Researcher: A tyrosine stands out from one helix of this Helicobacter beta-lactamase, between acidic side chains and a hydrophobic patch, where a nanobody is modelled to sit.

The target is: MKKVLLVFCVIVSINVANGKCPYFCHTYMSPTCEDAINECKKEDTVESLERAISFCKKLYHSCNHDDMSKLKKRKSELAAQQEQDRYAKCRNGNADACFDIGYEEFEKCNAFENCENPSEALTYFSKSCNLKHKVGCFNTAMILEQNLFFKNPTKAQEYYRKSCNMGYEPACFKVK

The starting nanobody is: EVQLVESGGGLVQAGGSLRLSCVASGITRKIGDVAWYRQPPGNERDWVATIFFSFITYADSVKGRFTVSRDNAKNTLYLQMNSLEPEDTATYYCWDGRNKIWGQGTLVTVSS

Modelled complex:
């Protein structure tokens, strides 16, 4: 009884310390790892499912292959839905959505080696810049300045000036 | 909750070297454009360098002496500072432009 209660208190404390599920994963009344994972599944976000997967892998060896597979599948479905929503928001003029797409495209291009042709990333960063995203302007300028395929120093200076004029200090140091 | 933590500051003699680290913790979203800034005592915060994937740019005052590098697996940014001068004395900060967060800073003192 005392050893079982001590193990439970340690597991609950670990969940509180490492749990990123808002109020459900932080509950002191969560008696098992399965309960903590189920609370994260109810929140049903990419972030909460990442925490549930982490609990399965790292803190609780009680997750079987089917449970892990279901968590990963649901995470992938939500991530795909978020991607679709982000593209729709960008088409509707959301500067942050366009910027996030630019980052994701550049991450894809750099996944295996240095990205030689970042055309998709450049497209979405420049679109975010046209929507007044100051970091998007700066990233557009950096690609135009340094990427061998798209190198255009004159146009890079235009984007640095735009970014600086929007209050992005690093860009101001680049304006000649 | 996302946090940036700088370390590696300290006292060094002119001509010496230091390596600063910036570690991101609690991040569910990877860091993006990461920059080093510095604030000399009694002065405004100045930009030092930015790294955006493989694209690196430096302020003219540090070019050739400072080198930025990144370990994506550790979510860590490094600033290698060589040939340090008394004018490099400052609190050094890292900043992540993707998450729009600042670190707490690490003090570098370069003595004559």
């Amino acid at each position: 009884m005392k050893k079982v209660l001590l193990v439970f208190c340690v597991i609950v404390s670990i969940n509180v310390a490492n749990g990123k599920c808002p109020y459900f994963c932080h509950t002191y009344m969560s008696p098992t790892c399965e309960d903590a994972i189920n609370e994260c599944k109810k929140e049903d976000t990419v972030e909460s499912l990442e925490r549930a997967i982490s609990f399965c892998k790292k803190l609780y060896h009680s997750c079987n292959h089917d449970d892990m597979s279901k968590l990963k599948k649901r995470k992938s479905e939500l991530a795909a839905q978020q991607e679709q929503d982000r593209y729709a928001k960008c088409r509707n003029g959301n500067a942050d959505a366009c910027f996030d797409i630019g980052y994701e495209e550049f991450e894809k291009c750099n996944a295996f080696e240095n990205c030689e042709n970042p055309s998709e990333a450049l497209t979405y960063f420049s679109k975010s810049c046209n929507l007044k995203h100051k970091v998007g302007c700066f990233n557009t300028a950096m690609i135009l300045e340094q990427n061998l395929f798209f190198k255009n120093p004159t146009k890079a200076q235009e984007y640095y000036r735009k970014s600086c004029n929007m209050g992005y200090e690093p860009a101001c140091f680049k304006v000649k | 909750e996302v946090q940036l933590v700088e370390s590696g500051g300290g006292l060094v003699q002119a001509g010496g070297s230091l390596r600063l680290s910036c570690v991101a913790s609690g991040i569910t979203r990877k860091i993006g454009d990461v920059a080093w800034y510095r604030q000399p005592p009694g002065n405004e915060r100045d930009w030092v360098a930015t790294i955006f994937f493989s694209f690196i740019t430096y302020a003219d005052s540090v070019k050739g002496r400072f080198t930025v590098s990144r370990d994506n697996a550790k979510n860590t940014l490094y600033l290698q500072m060589n040939s340090l001068e008394p004018e490099d004395t400052a609190t050094y900060y890292c900043w992540d432009g993707r998450n729009k967060i600042w670190g707490q800073g690490t003090l570098v003192t370069v003595s004559s």

Modeller: That tyrosine is target Y103. Every structure and outcome here is a computed prediction, untested by experiment. Numbering runs sequentially along each chain, without an antibody scheme.

Researcher: In binder CDR2, F53 lies against target Y103, F106, E107 and N110, and F55 against F106, M142, I143 and Q146. Does F53L/F55N retain, exceed or fall short of the starting design's binding?

Modeller: It falls far short in the prediction, so the start remains the incumbent. No reliable pose emerges. Lost hydrophobic coverage is plausible, but neither substitution is isolated.

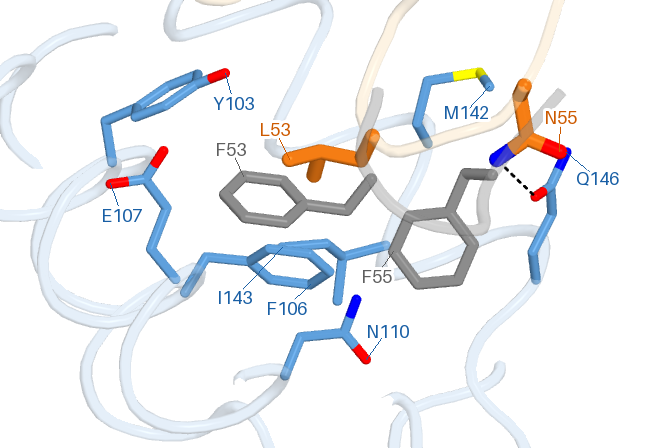
F53L/F55N near target Y103, F106 and M142, with old side chains gray, new ones orange and target residues blue. The close-ups each come from a single predicted structure, whose polar contacts are dashed; the text follows the consensus of the predictions, so the two can differ.

Researcher: Binder I56 grazes target M142, while G97 in CDR3 has no settled partner. What does I56T/G97P do to affinity?

Modeller: It raises predicted affinity, making this mutant the incumbent. T56's backbone hydrogen-bonds to target Q146 and P97 meets V135. Either might outweigh binder R98's lost salt bridge to target E107.

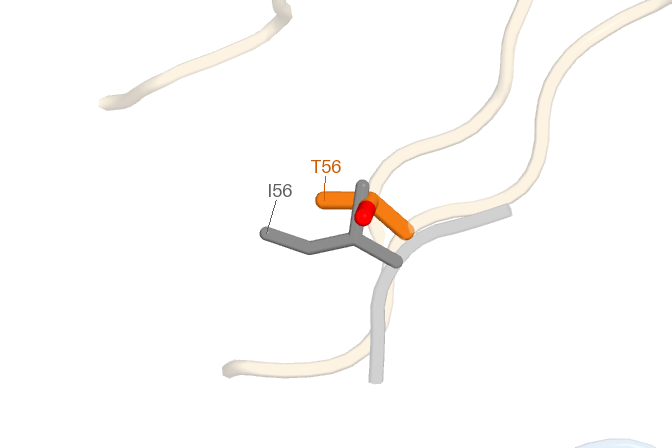
I56T, with no target residue near enough to draw.

Researcher: With P97 resting on target V135, does the binder attach better after P97L?

Modeller: No, it is predicted to attach less well. Leucine still reaches V135, so contacts don't explain the drop. Proline may usefully stiffen the loop.

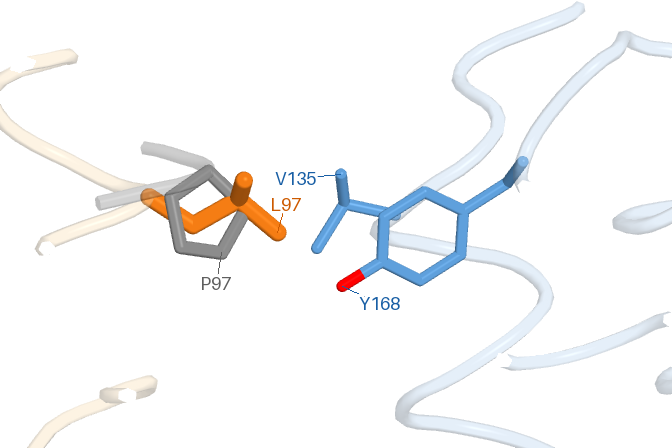
P97L beside target V135 and Y168.

Researcher: D33 in CDR1 contacts target Y103, including a backbone hydrogen bond. R98 in CDR3 touches target F99 and Y103 and pairs with D100. Good or bad for binding: D33Y/R98F?

Modeller: Very bad, as modelled. Y33 hydrogen-bonds to target N139, but F98 meets D100 without a compensating charge, and CDR2 loses some packing. The missing salt bridge may contribute.

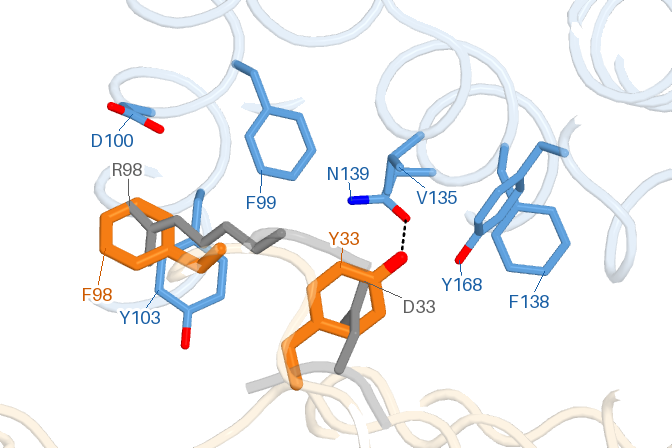
D33Y/R98F among target D100, Y103 and N139.

Researcher: I27 in CDR1 touches target Y23, and T50 in CDR2 touches F138. Does I27Y/T50M make the binder less effective?

Modeller: No, it is predicted to be about equally effective, and neither substitution is kept. Y27 leaves target Y23 while M50 keeps F138, suggesting the former contact is dispensable.

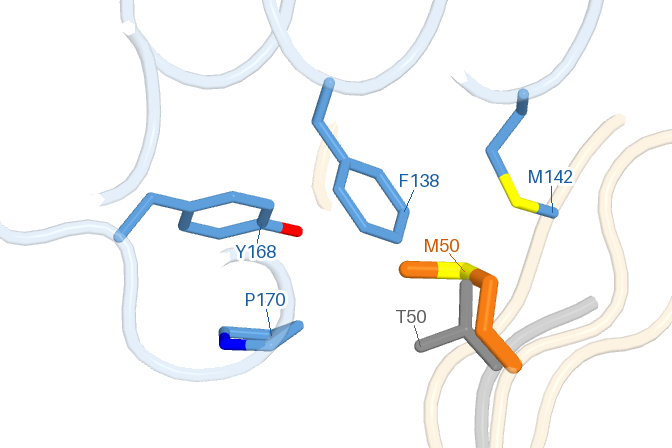
T50M near target F138, M142 and Y168.

Researcher: Binder F55 now covers target F106, M142, I143, Q146 and N147. What does F55L do to the strength of the complex?

Modeller: It strengthens the modelled complex and joins the incumbent. Leucine keeps all those partners except N147, while binder S54 gains a hydrogen bond to target N110 and contact with N114. A smaller hydrophobic side chain may let CDR2 settle better.

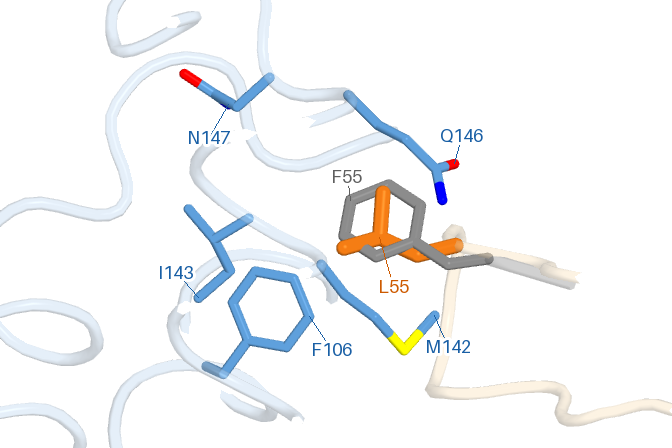
F55L against target F106, M142, I143 and Q146.

Researcher: Beside L55 on that patch, binder F52 contacts target F106, F125, N139 and M142. Does F52H/L55Y match the incumbent's binding?

Modeller: Its predicted binding falls short. The pose shifts, H52 hydrogen-bonds to target N139 and Y168, and both substituted residues leave F106. Polar bonds seem a poor exchange for that hydrophobic packing.

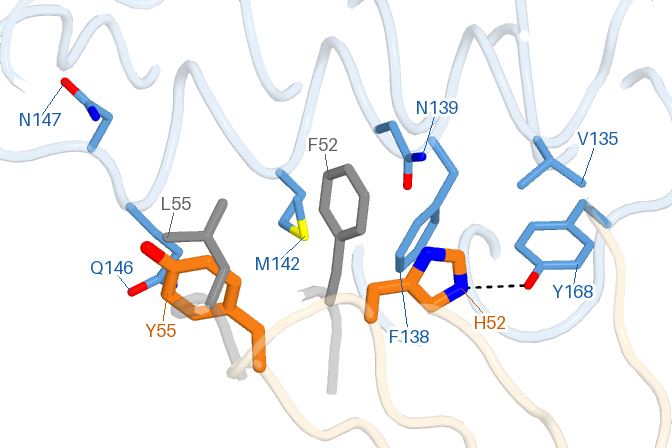
F52H/L55Y near target N139, M142, Q146 and Y168.

Researcher: L55 sits on target F106, M142, I143 and Q146. What does L55H alone do to affinity?

Modeller: It lowers computed affinity. Histidine gains target F112 but gives up F106 and I143, and binder S54 loses its hydrogen bond. A polar ring probably suits this greasy patch less well.

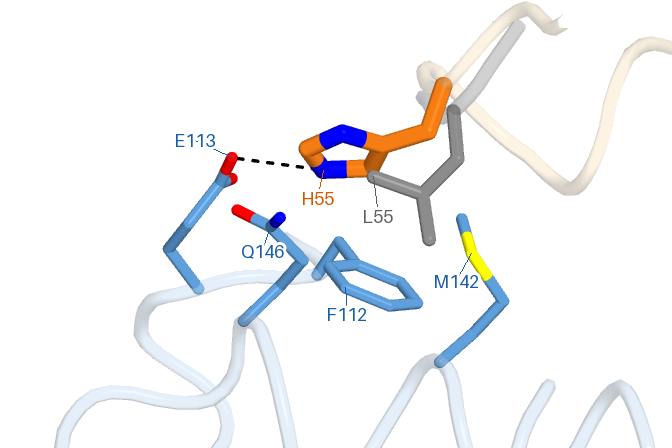
L55H near target F112, M142 and Q146, with the old binder laid onto the new pose.

Researcher: K30 in CDR1 only brushes target E107. Does the binder attach better after K30R?

Modeller: No, about as before in the prediction, so lysine stays. Arginine hydrogen-bonds to the backbone of target N110, perhaps gaining little over bonding to water.

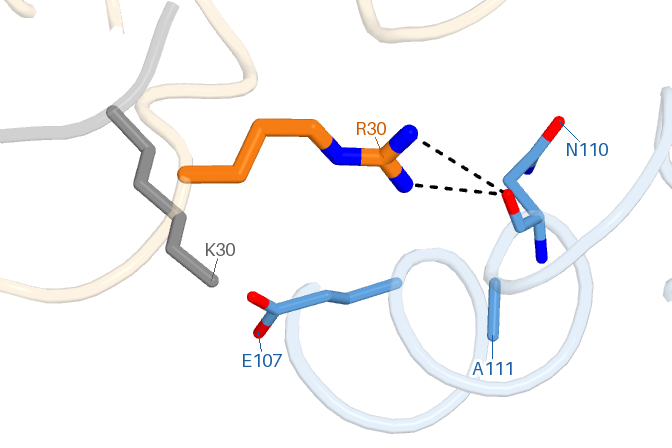
K30R beside target E107 and N110.

Researcher: Binder F52 touches target F106, F125, N139 and M142, while T57 touches F138 and M142 and hydrogen-bonds to K174. Is F52I/T57V good or bad?

Modeller: Bad for predicted binding. I52 trades target F125 for F138, and V57 still touches K174 but lacks the hydroxyl to bond with it. Either loss could be responsible.

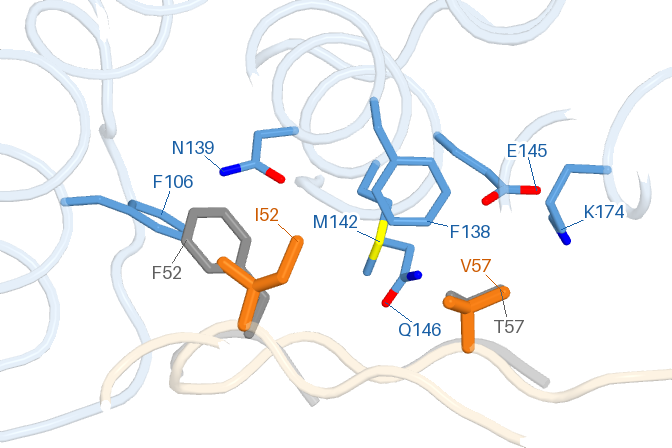
F52I/T57V among target F106, F138, M142 and K174.

Researcher: W95 in CDR3 starts out against target Y168 but has no lasting contact in the incumbent. Does W95T make the binder less effective?

Modeller: No, it is modelled as similarly effective and isn't adopted. Threonine also finds no partner. Binder R98 loses its hold on target Y103 and E104, while binder F52 gains Y103, possibly compensating.

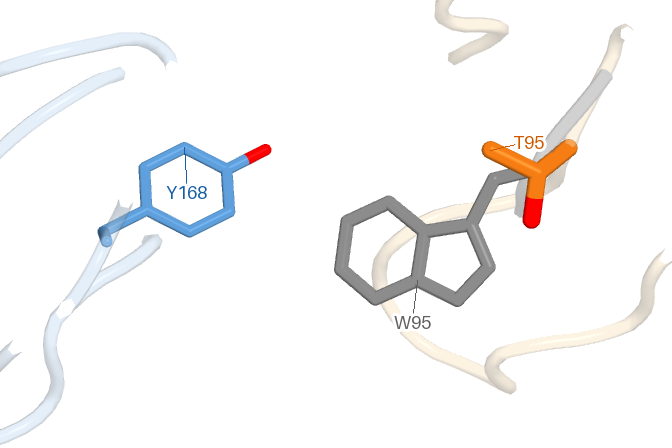
W95T near target Y168.

Researcher: Binder D33 now just leans on target Y103, and W95 remains unengaged. What does D33E/W95F do to the complex?

Modeller: It is predicted to strengthen it, and this mutant becomes the incumbent. E33 makes a backbone hydrogen bond to target Y103 and also bonds to N139, while framework Y37 gains target P170. F95 has no steady partner. Glutamate's longer reach may help, though the credit can't be divided.

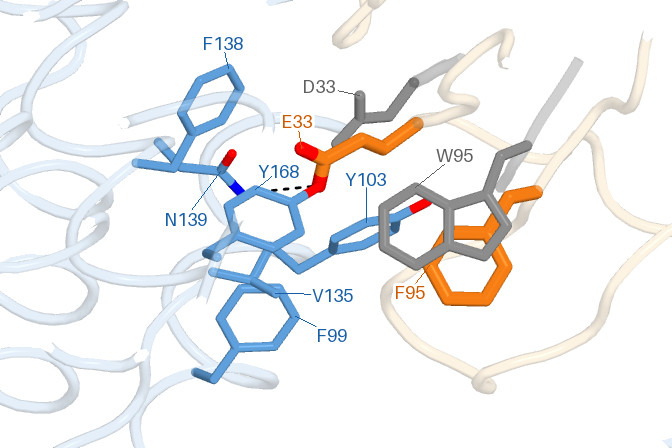
D33E/W95F near target Y103, N139 and Y168.

Researcher: E33 holds those bonds, while binder R98 lies along target F99 and Y103 and pairs with D100 and E104. Does E33Y/R98Y retain, exceed or fall short of that binding?

Modeller: It falls short, as computed. Y33 keeps the bond to target N139, but backbone bonds to Y103 disappear, and Y98 cannot form salt bridges. Crowding at 33 or lost charge at 98 could explain both double-aromatic mutants.

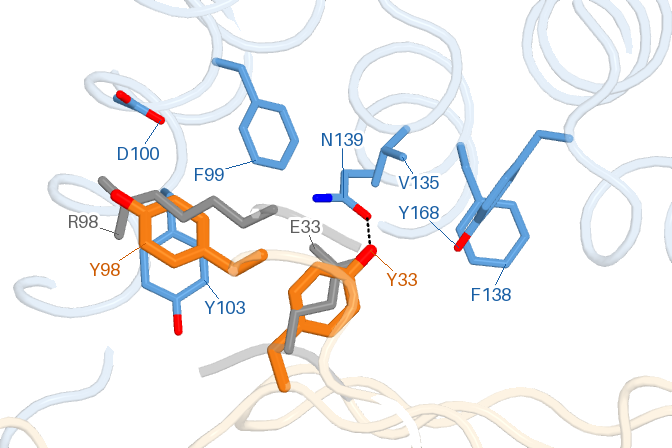
E33Y/R98Y among target D100, Y103 and N139.

Researcher: G32 in CDR1 makes a backbone hydrogen bond to target Y103. What does G32S do to affinity?

Modeller: It leaves expected affinity about unchanged, and glycine stays. Serine only skims Y103, and binder S54 loses target N110 and N114. The contacts don't explain why this costs so little.

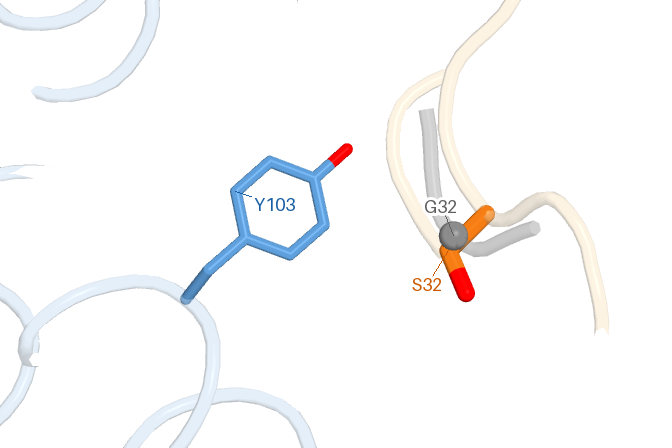
G32S beside target Y103.

Researcher: Binder T50 touches target F138, while S54 bonds to N110 and touches N114. Does the binder attach better after T50G/S54T?

Modeller: No, less well, by prediction. T54 keeps serine's partners, but G50 loses target F138 and binder F53 loses N110. A gap at 50 or crowding from the added methyl at 54 could be responsible.

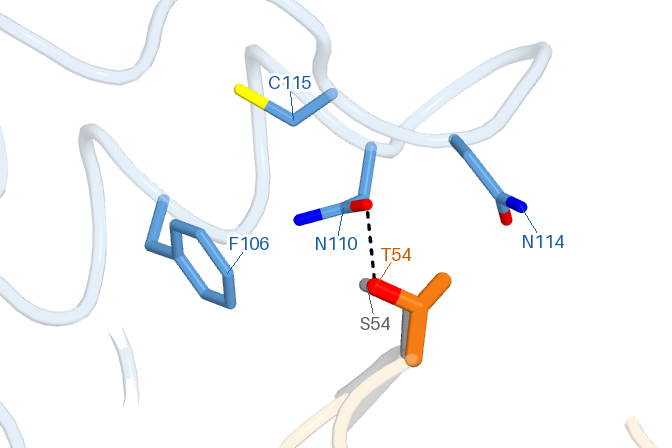
S54T near target N110 and N114.

Researcher: With binder T50 on target F138, and R98 paired with D100 and E104, is T50S/R98K good or bad?

Modeller: Neither, in the prediction, so the incumbent stands. Serine keeps target F138, and lysine keeps F99, Y103 and the D100 bridge, though not E104. Preserving the positive charge may suffice.

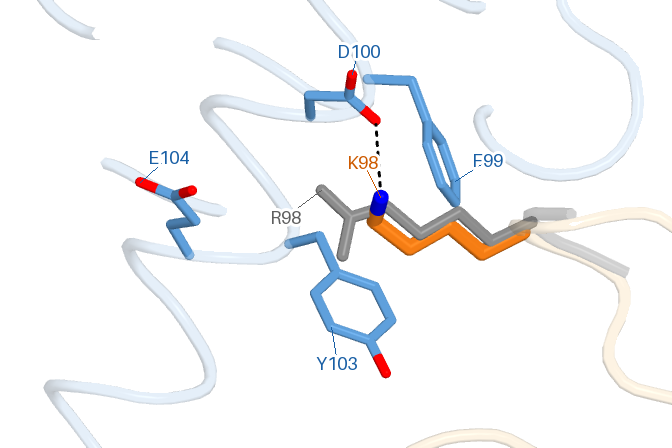
R98K among target F99, D100, Y103 and E104.

Researcher: Binder T57 touches target M142 and hydrogen-bonds to K174. Does T57M make the binder less effective?

Modeller: No, predicted binding is about equal, and threonine stays. Methionine spreads across target F138, M142, Y160 and K174, perhaps offsetting the lost hydrogen bond.

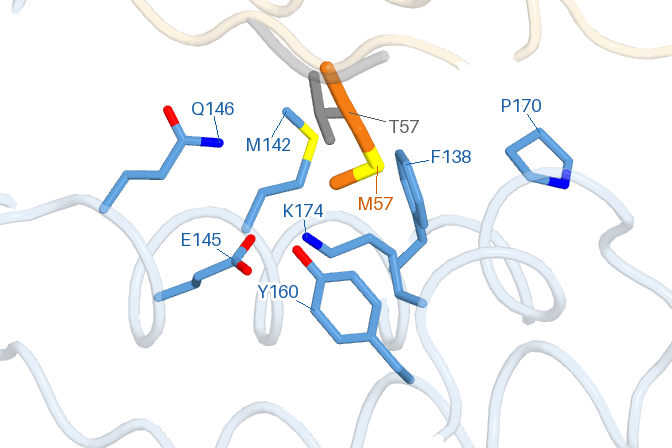
T57M against target F138, M142, Y160 and K174.

Researcher: Which design comes out best overall?

Modeller: The incumbent carrying D33E/F55L/I56T/W95F/G97P, predicted to bind far better than the start: EVQLVESGGGLVQAGGSLRLSCVASGITRKIGEVAWYRQPPGNERDWVATIFFSLTTYADSVKGRFTVSRDNAKNTLYLQMNSLEPEDTATYYCFDPRNKIWGQGTLVTVSS

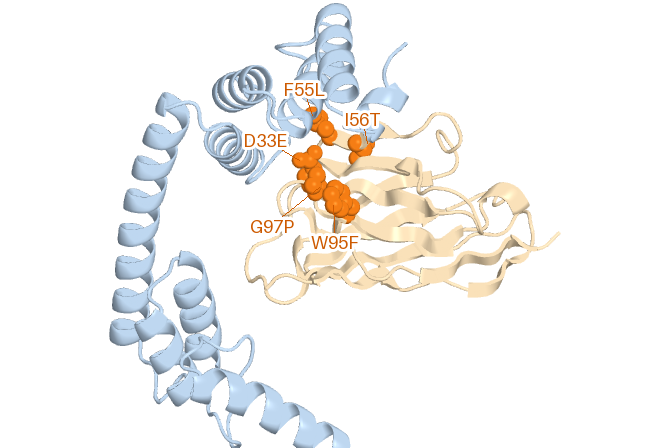
The final complex, with the target pale blue, the binder pale orange and side chains that differ from the start as orange spheres.

Researcher: What does this target want from a binder?

Modeller: The predictions favor a hydrophobic CDR2 over target F106, M142 and I143, with phenylalanines at binder 52 and 53 and leucine at 55. Leucine has the cleanest support, beating both phenylalanine and histidine in single substitutions. Against target V135, proline at binder 97 beats leucine.

Around target Y103, they favor glutamate at binder 33, reaching N139, and a positive charge at binder 98, facing D100. They also favor a side chain at binder 50 that touches target F138, and threonine at 56 with its backbone bonded to target Q146. These preferences come from paired substitutions and are less certain.

Binder positions 27, 30, 32, 57 and 95 tolerate some change. The predictions argue against polar replacements in CDR2's hydrophobic cluster, and against aromatics at 33 and 98 together.